Designing a minibinder against Xylella fastidiosa acetylglutamate kinase

A phenylalanine on a helix of acetylglutamate kinase from Xylella fastidiosa offers its ring to a binder, next to a strand bearing neighbouring tyrosines.

Target sequence: MGSSHHHHHHSSGLVPRGSHMVIRATTWKDLDLPRLQHLIQSSFRRTLIPHYFETTPLLRAYVSENYRAAVILTKLGNVPYLDKFAVLDDAQGEGLGRAVWSIMREETPQLFWRSRHNNQANAFYYAESDGYYKQDHWKIFWNGLHHFQQIQQCVAHCTQHPPTLID

Starting binder sequence: MLEELLKKHNLSIEESEKDPFTIIIKDGDKTSRIPVESSELDGKPNFFSEEFQKDLIEYIKVMFGVK

This is the structural model for those sequences.
């Protein structure tokens, strides 16, 4: 606590949404990475690849203050890539996932992402996306893309992108 | 030549029942939903502008792996 009273408000972006507080960060240094790693791995029930935070070019992250929901946007192309949308099971009834998603969407007019066919969030993704491309291996979603060449580039990024979670 | 491409490769384009500015492209295994701006209509019912059709044809060729 002490006399560090001024650094918090000037260096971090806390965003209120209803009863929730969301950390907005543009650098991994502003986040508690062990807590974030636990959130991601618990939500997906899978392990992050070695050195994920060191090798992943963060664009922006939105993390609930209690580290129970997060949206991670990365630089996978010219359009923000939704790399992770993680919500703990015990937080799903509280609207915390919707809160971090909504805050992200308010300042992210364009985005794209992929999911596995059995992802429990797919119903949400279908409802929130402007467009999608579905094949046997991937569901690829986007918002705010109106040019086919841009959509094609985003889909190619998704199909070429290696996994960041391992069994 | 959009109609010829669709027939040649057994593809279909459907307008979304819930959103008239959205099309759905299907070939059985693959499906794509694409928003369509009203300015892409060529002033005729059920037609796209020439520029949009050209771009859509290329999209279909790339994404659905057809010629």

The binder has 67 residues, so every higher residue number below belongs to the target. Its third strand pairs with the target strand at Tyr132 and Lys134, while its second helix rests against that phenylalanine, Phe148, and nearby residues. All structures and mutation outcomes here come from computer prediction, not measurement.

1. With Ser32 to Trp, Arg33 to Leu and Ile34 to Trp together, predicted binding is weaker. Originally, Ser32 hydrogen-bonds to the Tyr132 backbone, Arg33 to Tyr126, Ser129 and Tyr132, and Ile34 touches Phe148. The variant cannot be placed reliably. Added bulk or lost polar groups could be responsible, but no single mutation can be blamed.

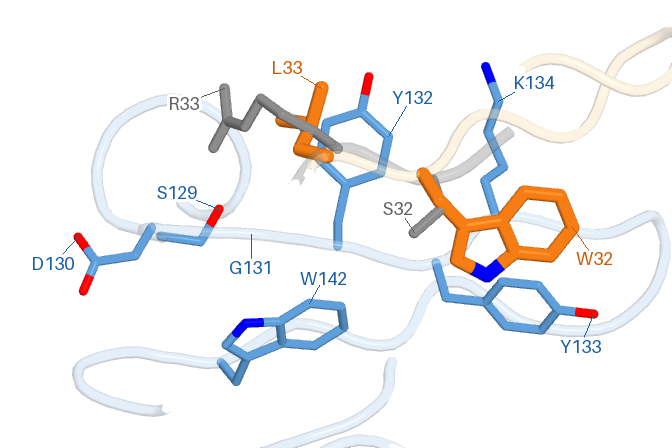
Ser32 to Trp and Arg33 to Leu, overlaid on the earlier pose near Ser129, Tyr132 and Tyr133, with old side chains gray, new ones orange and target residues blue. Throughout, dashed lines are the polar contacts of just the one model drawn; the discussion ignores those that don't recur across predictions.

2. Met63 to Ala is expected to give a weaker binder. This helix methionine lies against Tyr133, Gln152 and Val155, and its backbone hydrogen-bonds to Tyr133. The variant's position is uncertain; alanine is probably too short to bridge the target's strand and helix.

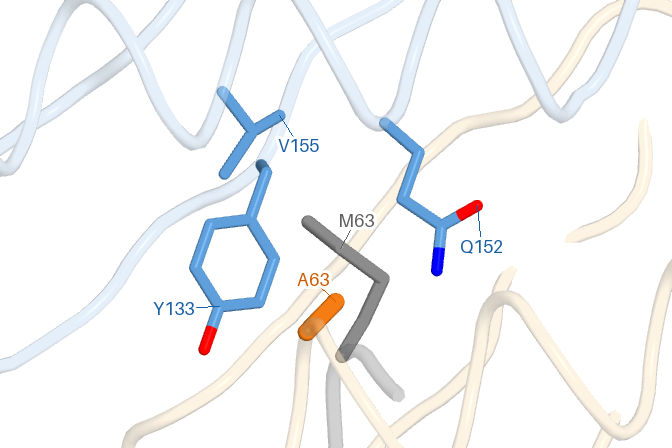
Met63 to Ala beside Tyr133, Gln152 and Val155.

3. Tyr59 to Gln weakens predicted binding. From the second helix, tyrosine covers Phe148, Ile151 and Gln152. No dependable arrangement emerges with glutamine, suggesting that this largely nonpolar patch needs the ring's broad surface.

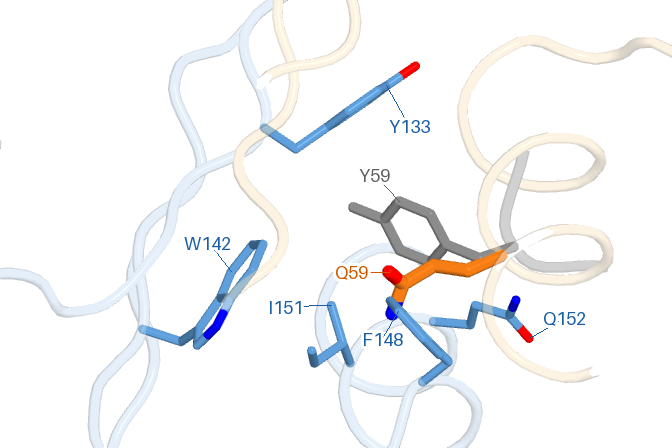
Tyr59 to Gln, overlaid on the earlier pose near Phe148, Ile151 and Gln152.

4. For Met63 to Glu, predicted binding is weaker, and the complex is poorly defined. Glutamate has nearly methionine's reach, but would bring a charge against Tyr133 and Val155, where shedding its water is probably costly.

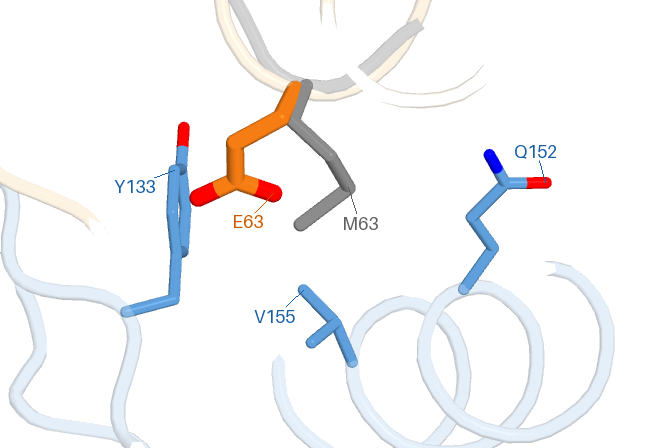
Met63 to Glu, overlaid on the earlier pose near Tyr133, Gln152 and Val155.

5. Glu58 to Gln leaves predicted binding about the same. Both side chains only graze Gln152 from the second helix, so charge here seems to matter little. The starting design remains the running best.

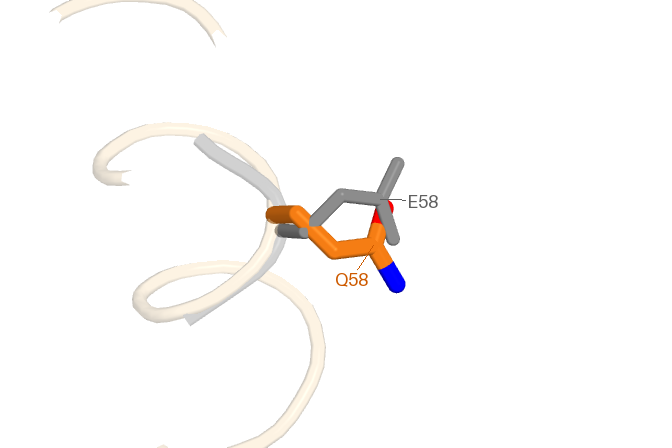
Glu58 to Gln, with no target residue close enough to draw.

6. The Ile34 to Arg variant is expected to be a weaker binder. Isoleucine gives the third strand a nonpolar contact with Phe148. Arginine yields no trustworthy pose, perhaps because a long, charged side chain fits poorly there.

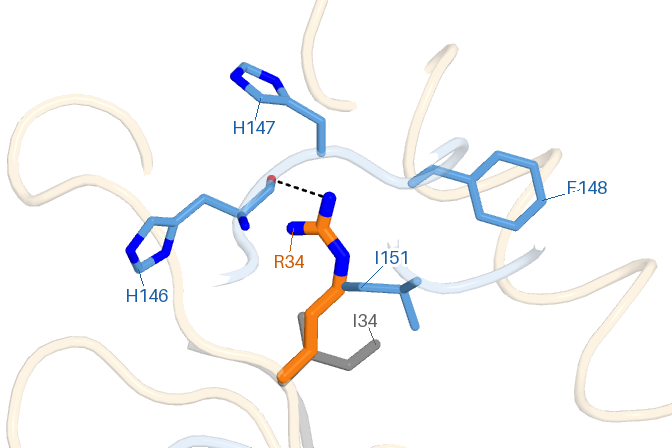
Ile34 to Arg near His146, His147, Phe148 and Ile151.

7. Met63 to Tyr makes predicted binding weaker, with no settled placement on the target. A rigid ring may not fit where flexible methionine lies among Tyr133, Gln152 and Val155. Smaller, charged and aromatic replacements have each fallen short, which suggests that both shape and nonpolar character count.

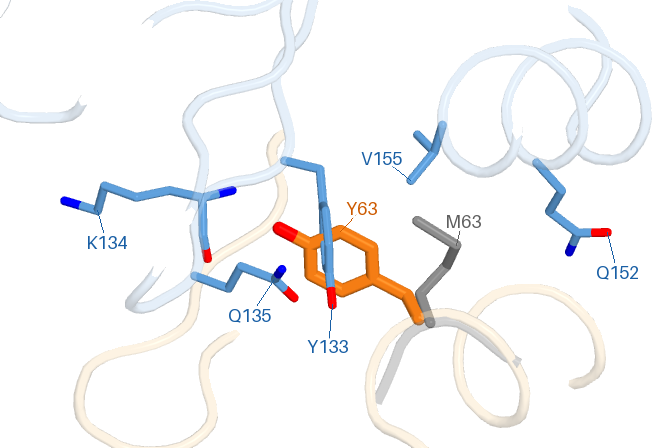
Met63 to Tyr, overlaid on the earlier pose near Tyr133, Gln152 and Val155.

8. With Ser32 to Glu, the design is expected to be a weaker binder. The small serine sits against Tyr133 and hydrogen-bonds to the Tyr132 backbone. The variant's pose is doubtful; glutamate needs more room and normally cannot donate a hydrogen bond as a hydroxyl can.

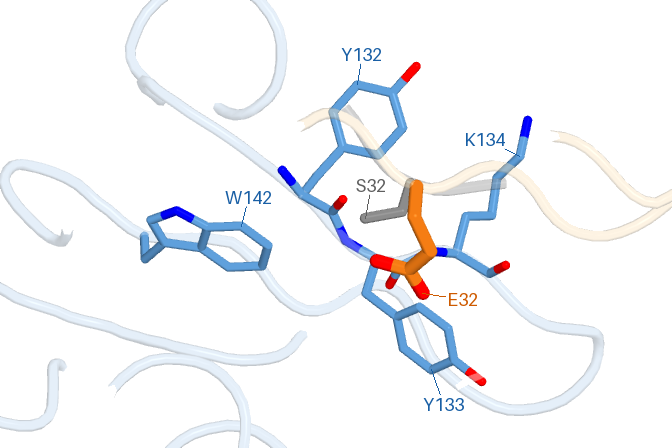
Ser32 to Glu, overlaid on the earlier pose near Tyr132, Tyr133 and Trp142.

9. Combining Ser32 to Phe, Phe52 to Tyr and Val62 to Trp gives weaker predicted binding. Beforehand, Ser32 meets the target strand, while the helix residues Phe52 and Val62 touch Phe148 and Gln152, respectively. No reliable complex results. Every replacement is larger, so crowding is plausible, though the effects cannot be separated.

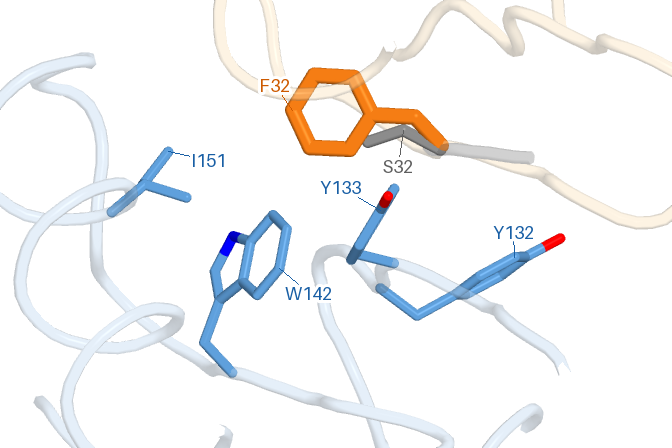
Ser32 to Phe near Tyr132, Tyr133, Trp142 and Ile151.

10. Thr31 to Glu is expected to make a much stronger binder. Like threonine, glutamate lies against Tyr132 and Lys134 and pairs with Lys134 backbone to backbone, but it adds a hydrogen bond to Tyr132. Its longer reach probably allows this, and the positive charge of Lys134 may suit an acidic neighbour. This variant becomes the running best.

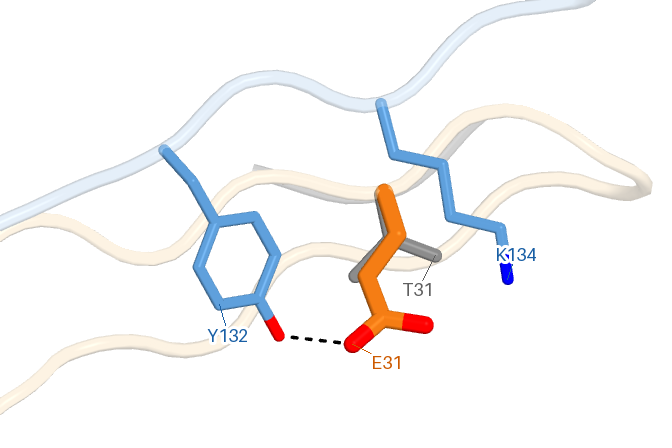
Thr31 to Glu beside Tyr132 and Lys134.

11. When Met63 to Ala is made with Glu31 present, predicted binding is far weaker. Methionine's contacts with Tyr133, Gln152 and Val155 give way to an uncertain pose. The improved strand apparently cannot make up for the missing side chain.

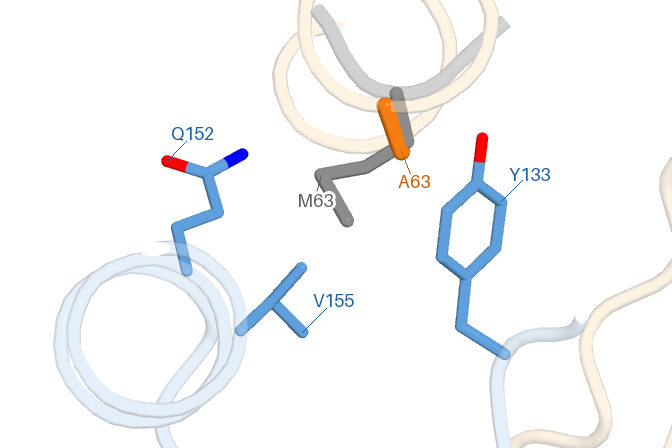
Met63 to Ala near Tyr133, Gln152 and Val155.

12. Glu31 to Asp sharply weakens predicted binding, and the binder can no longer be positioned reliably. Aspartate keeps the charge but is a carbon shorter, so it may fail to reach Tyr132; it is also generally less comfortable in strands. Negative charge alone seems insufficient.

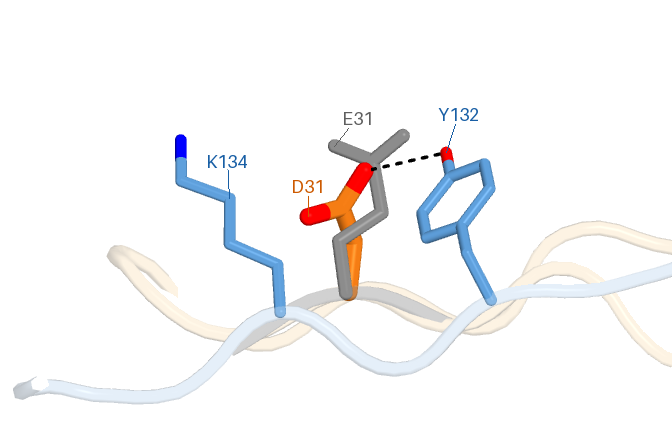
Glu31 to Asp near Tyr132 and Lys134.

13. The Phe52 to Met variant is expected to be a weaker binder. Methionine still touches Phe148, but Ile34 loses a contact it makes with Trp142 in the running best. An aromatic ring may fit Phe148 better and hold the surrounding side chains more firmly.

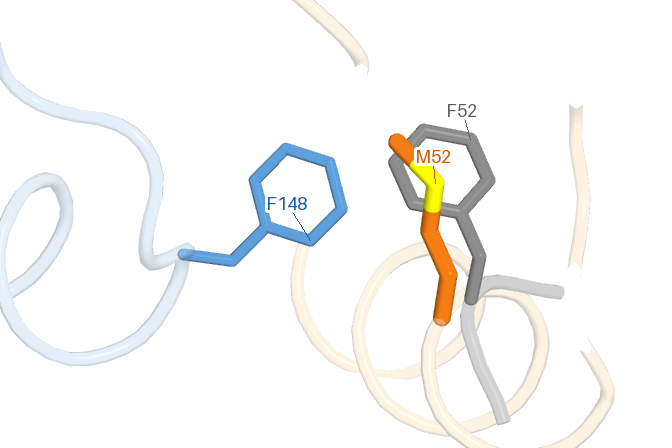
Phe52 to Met beside Phe148.

14. After Lys44 to Thr, predicted binding is essentially unchanged. Neither residue in this binder loop makes a lasting contact with the target. Elsewhere, Glu37 comes to touch His146, without evident benefit, and the mutation is not kept.

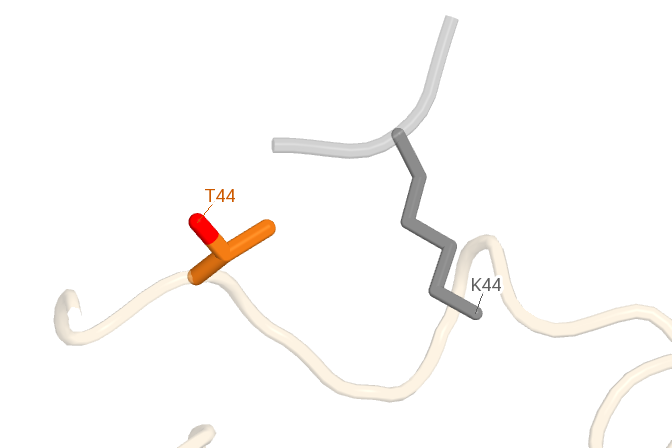
Lys44 to Thr, with the old binder overlaid on the new pose and no target residue close enough to draw.

15. With Lys26 to Thr, Pro35 to Met and Glu58 to Asp together, predicted binding is stronger. Position 26, on the second strand, stays clear of the target, and position 58 still just brushes Gln152. Met35 keeps proline's contact with Asp130 and also meets His146, through both packing and a hydrogen bond from its own backbone. Lys30 gains contact with Tyr133, while Ile34 loses Trp142. Replacing proline frees a backbone NH, making Met35 a plausible contributor, but no variant isolates it. All three mutations enter the running best.

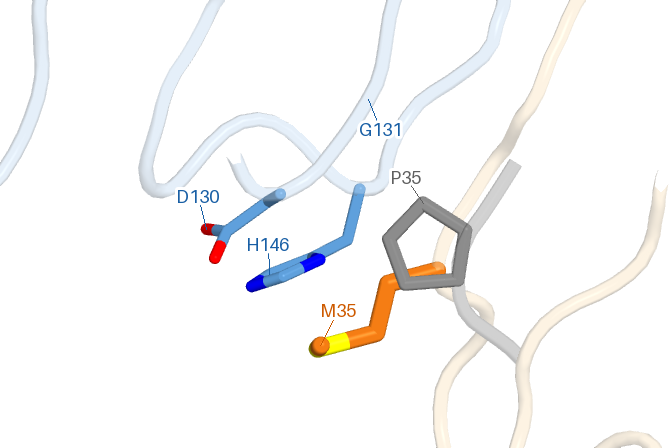
Pro35 to Met near Asp130, Gly131 and His146.

16. In this background, Met63 to Ala is expected to give a much weaker binder. The binder adopts a different pose, with alanine only skimming Tyr126 instead of meeting Tyr133, Gln152 and Val155. Methionine thus appears to help fix the binder's orientation.

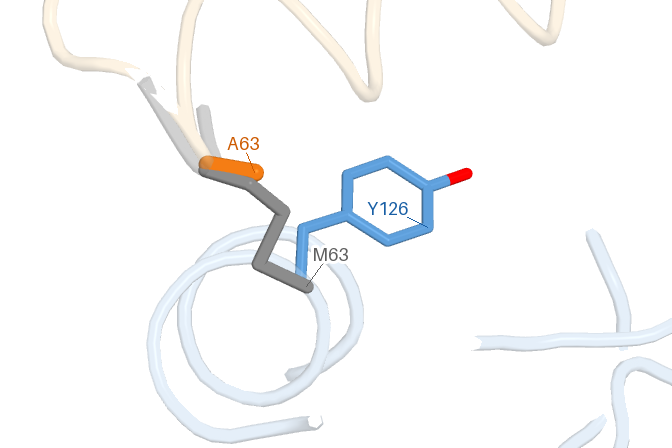
Met63 to Ala near Tyr126, with the old binder overlaid on the new pose.

17. Predicted binding is weaker with Glu31 to Ser. Backbone pairing with Lys134 survives, but the hydrogen bond to Tyr132 and the packing against Tyr132 and Lys134 disappear. Lys30 also loses Tyr133, and Met35 loses His146. As with aspartate and threonine, the side chain seems too short, and the loosening may spread along the strand.

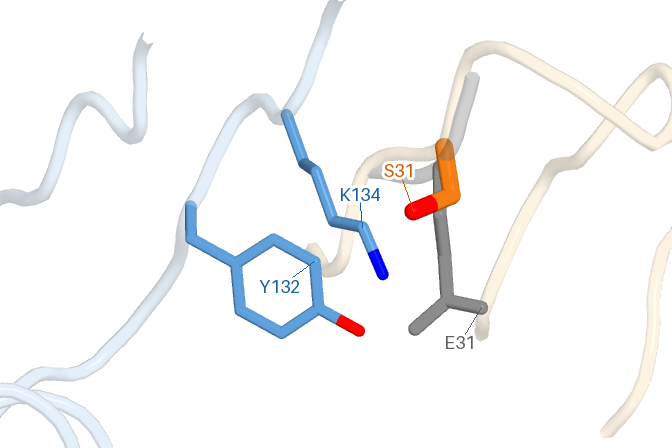
Glu31 to Ser beside Tyr132 and Lys134.

18. Arg33 to Lys is expected to produce a stronger binder. Lysine keeps the packing and backbone pairing with Tyr132, but gives up arginine's hydrogen bonds to Ser129 and to the backbones of Tyr126 and Ser129. The contacts do not explain the gain, though they suggest those bonds are dispensable. The mutation is kept.

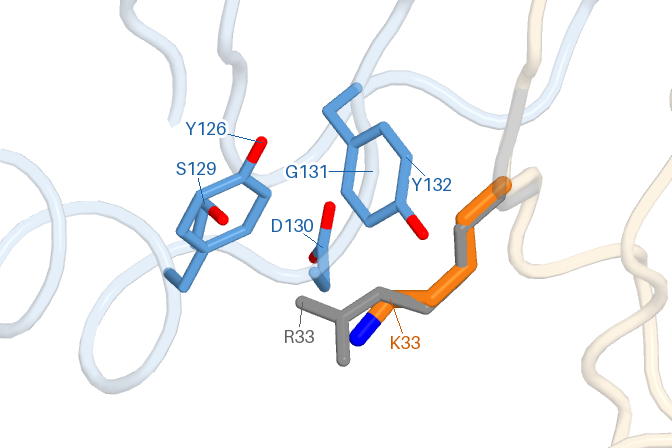
Arg33 to Lys near Tyr126, Ser129 and Tyr132.

The best design overall is this last variant, carrying Lys26 to Thr, Thr31 to Glu, Arg33 to Lys, Pro35 to Met and Glu58 to Asp. Its interface is modelled with confidence, and its predicted binding is far stronger than the starting design's.

Final binder sequence: MLEELLKKHNLSIEESEKDPFTIIITDGDKESKIMVESSELDGKPNFFSEEFQKDLIDYIKVMFGVK

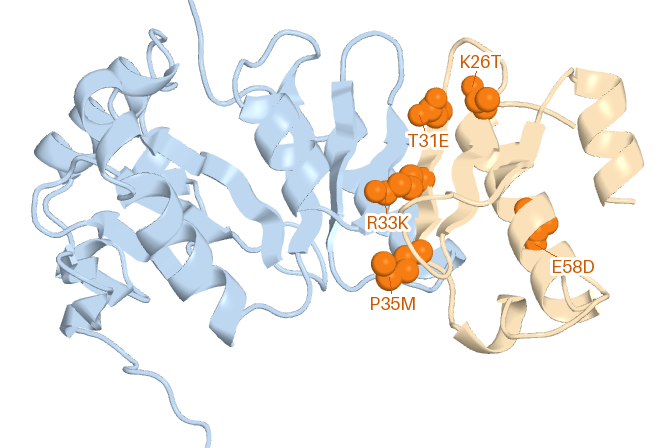
The final complex, with the target pale blue, the binder pale orange and side chains that differ from the start shown as orange spheres.

Against this target, the predictions favor a strand that pairs with Tyr132 and Lys134. It does best with glutamate at binder position 31, long enough to hydrogen-bond to Tyr132, a small serine at 32, lysine over arginine at 33, and nonpolar isoleucine at 34 against Phe148. Met35 adds contact with His146, although its benefit is seen only alongside other mutations.

On the binder's helix, the predictions favor aromatic Phe52 and Tyr59 around Phe148, and flexible, nonpolar Met63 against Tyr133, Gln152 and Val155. Positions 44 and 58 appear tolerant of the changes tried. The changes to avoid are shorter side chains at 31, larger ones at 32, arginine at 34, loss of the ring at 52 or 59, and small, charged or aromatic residues at 63.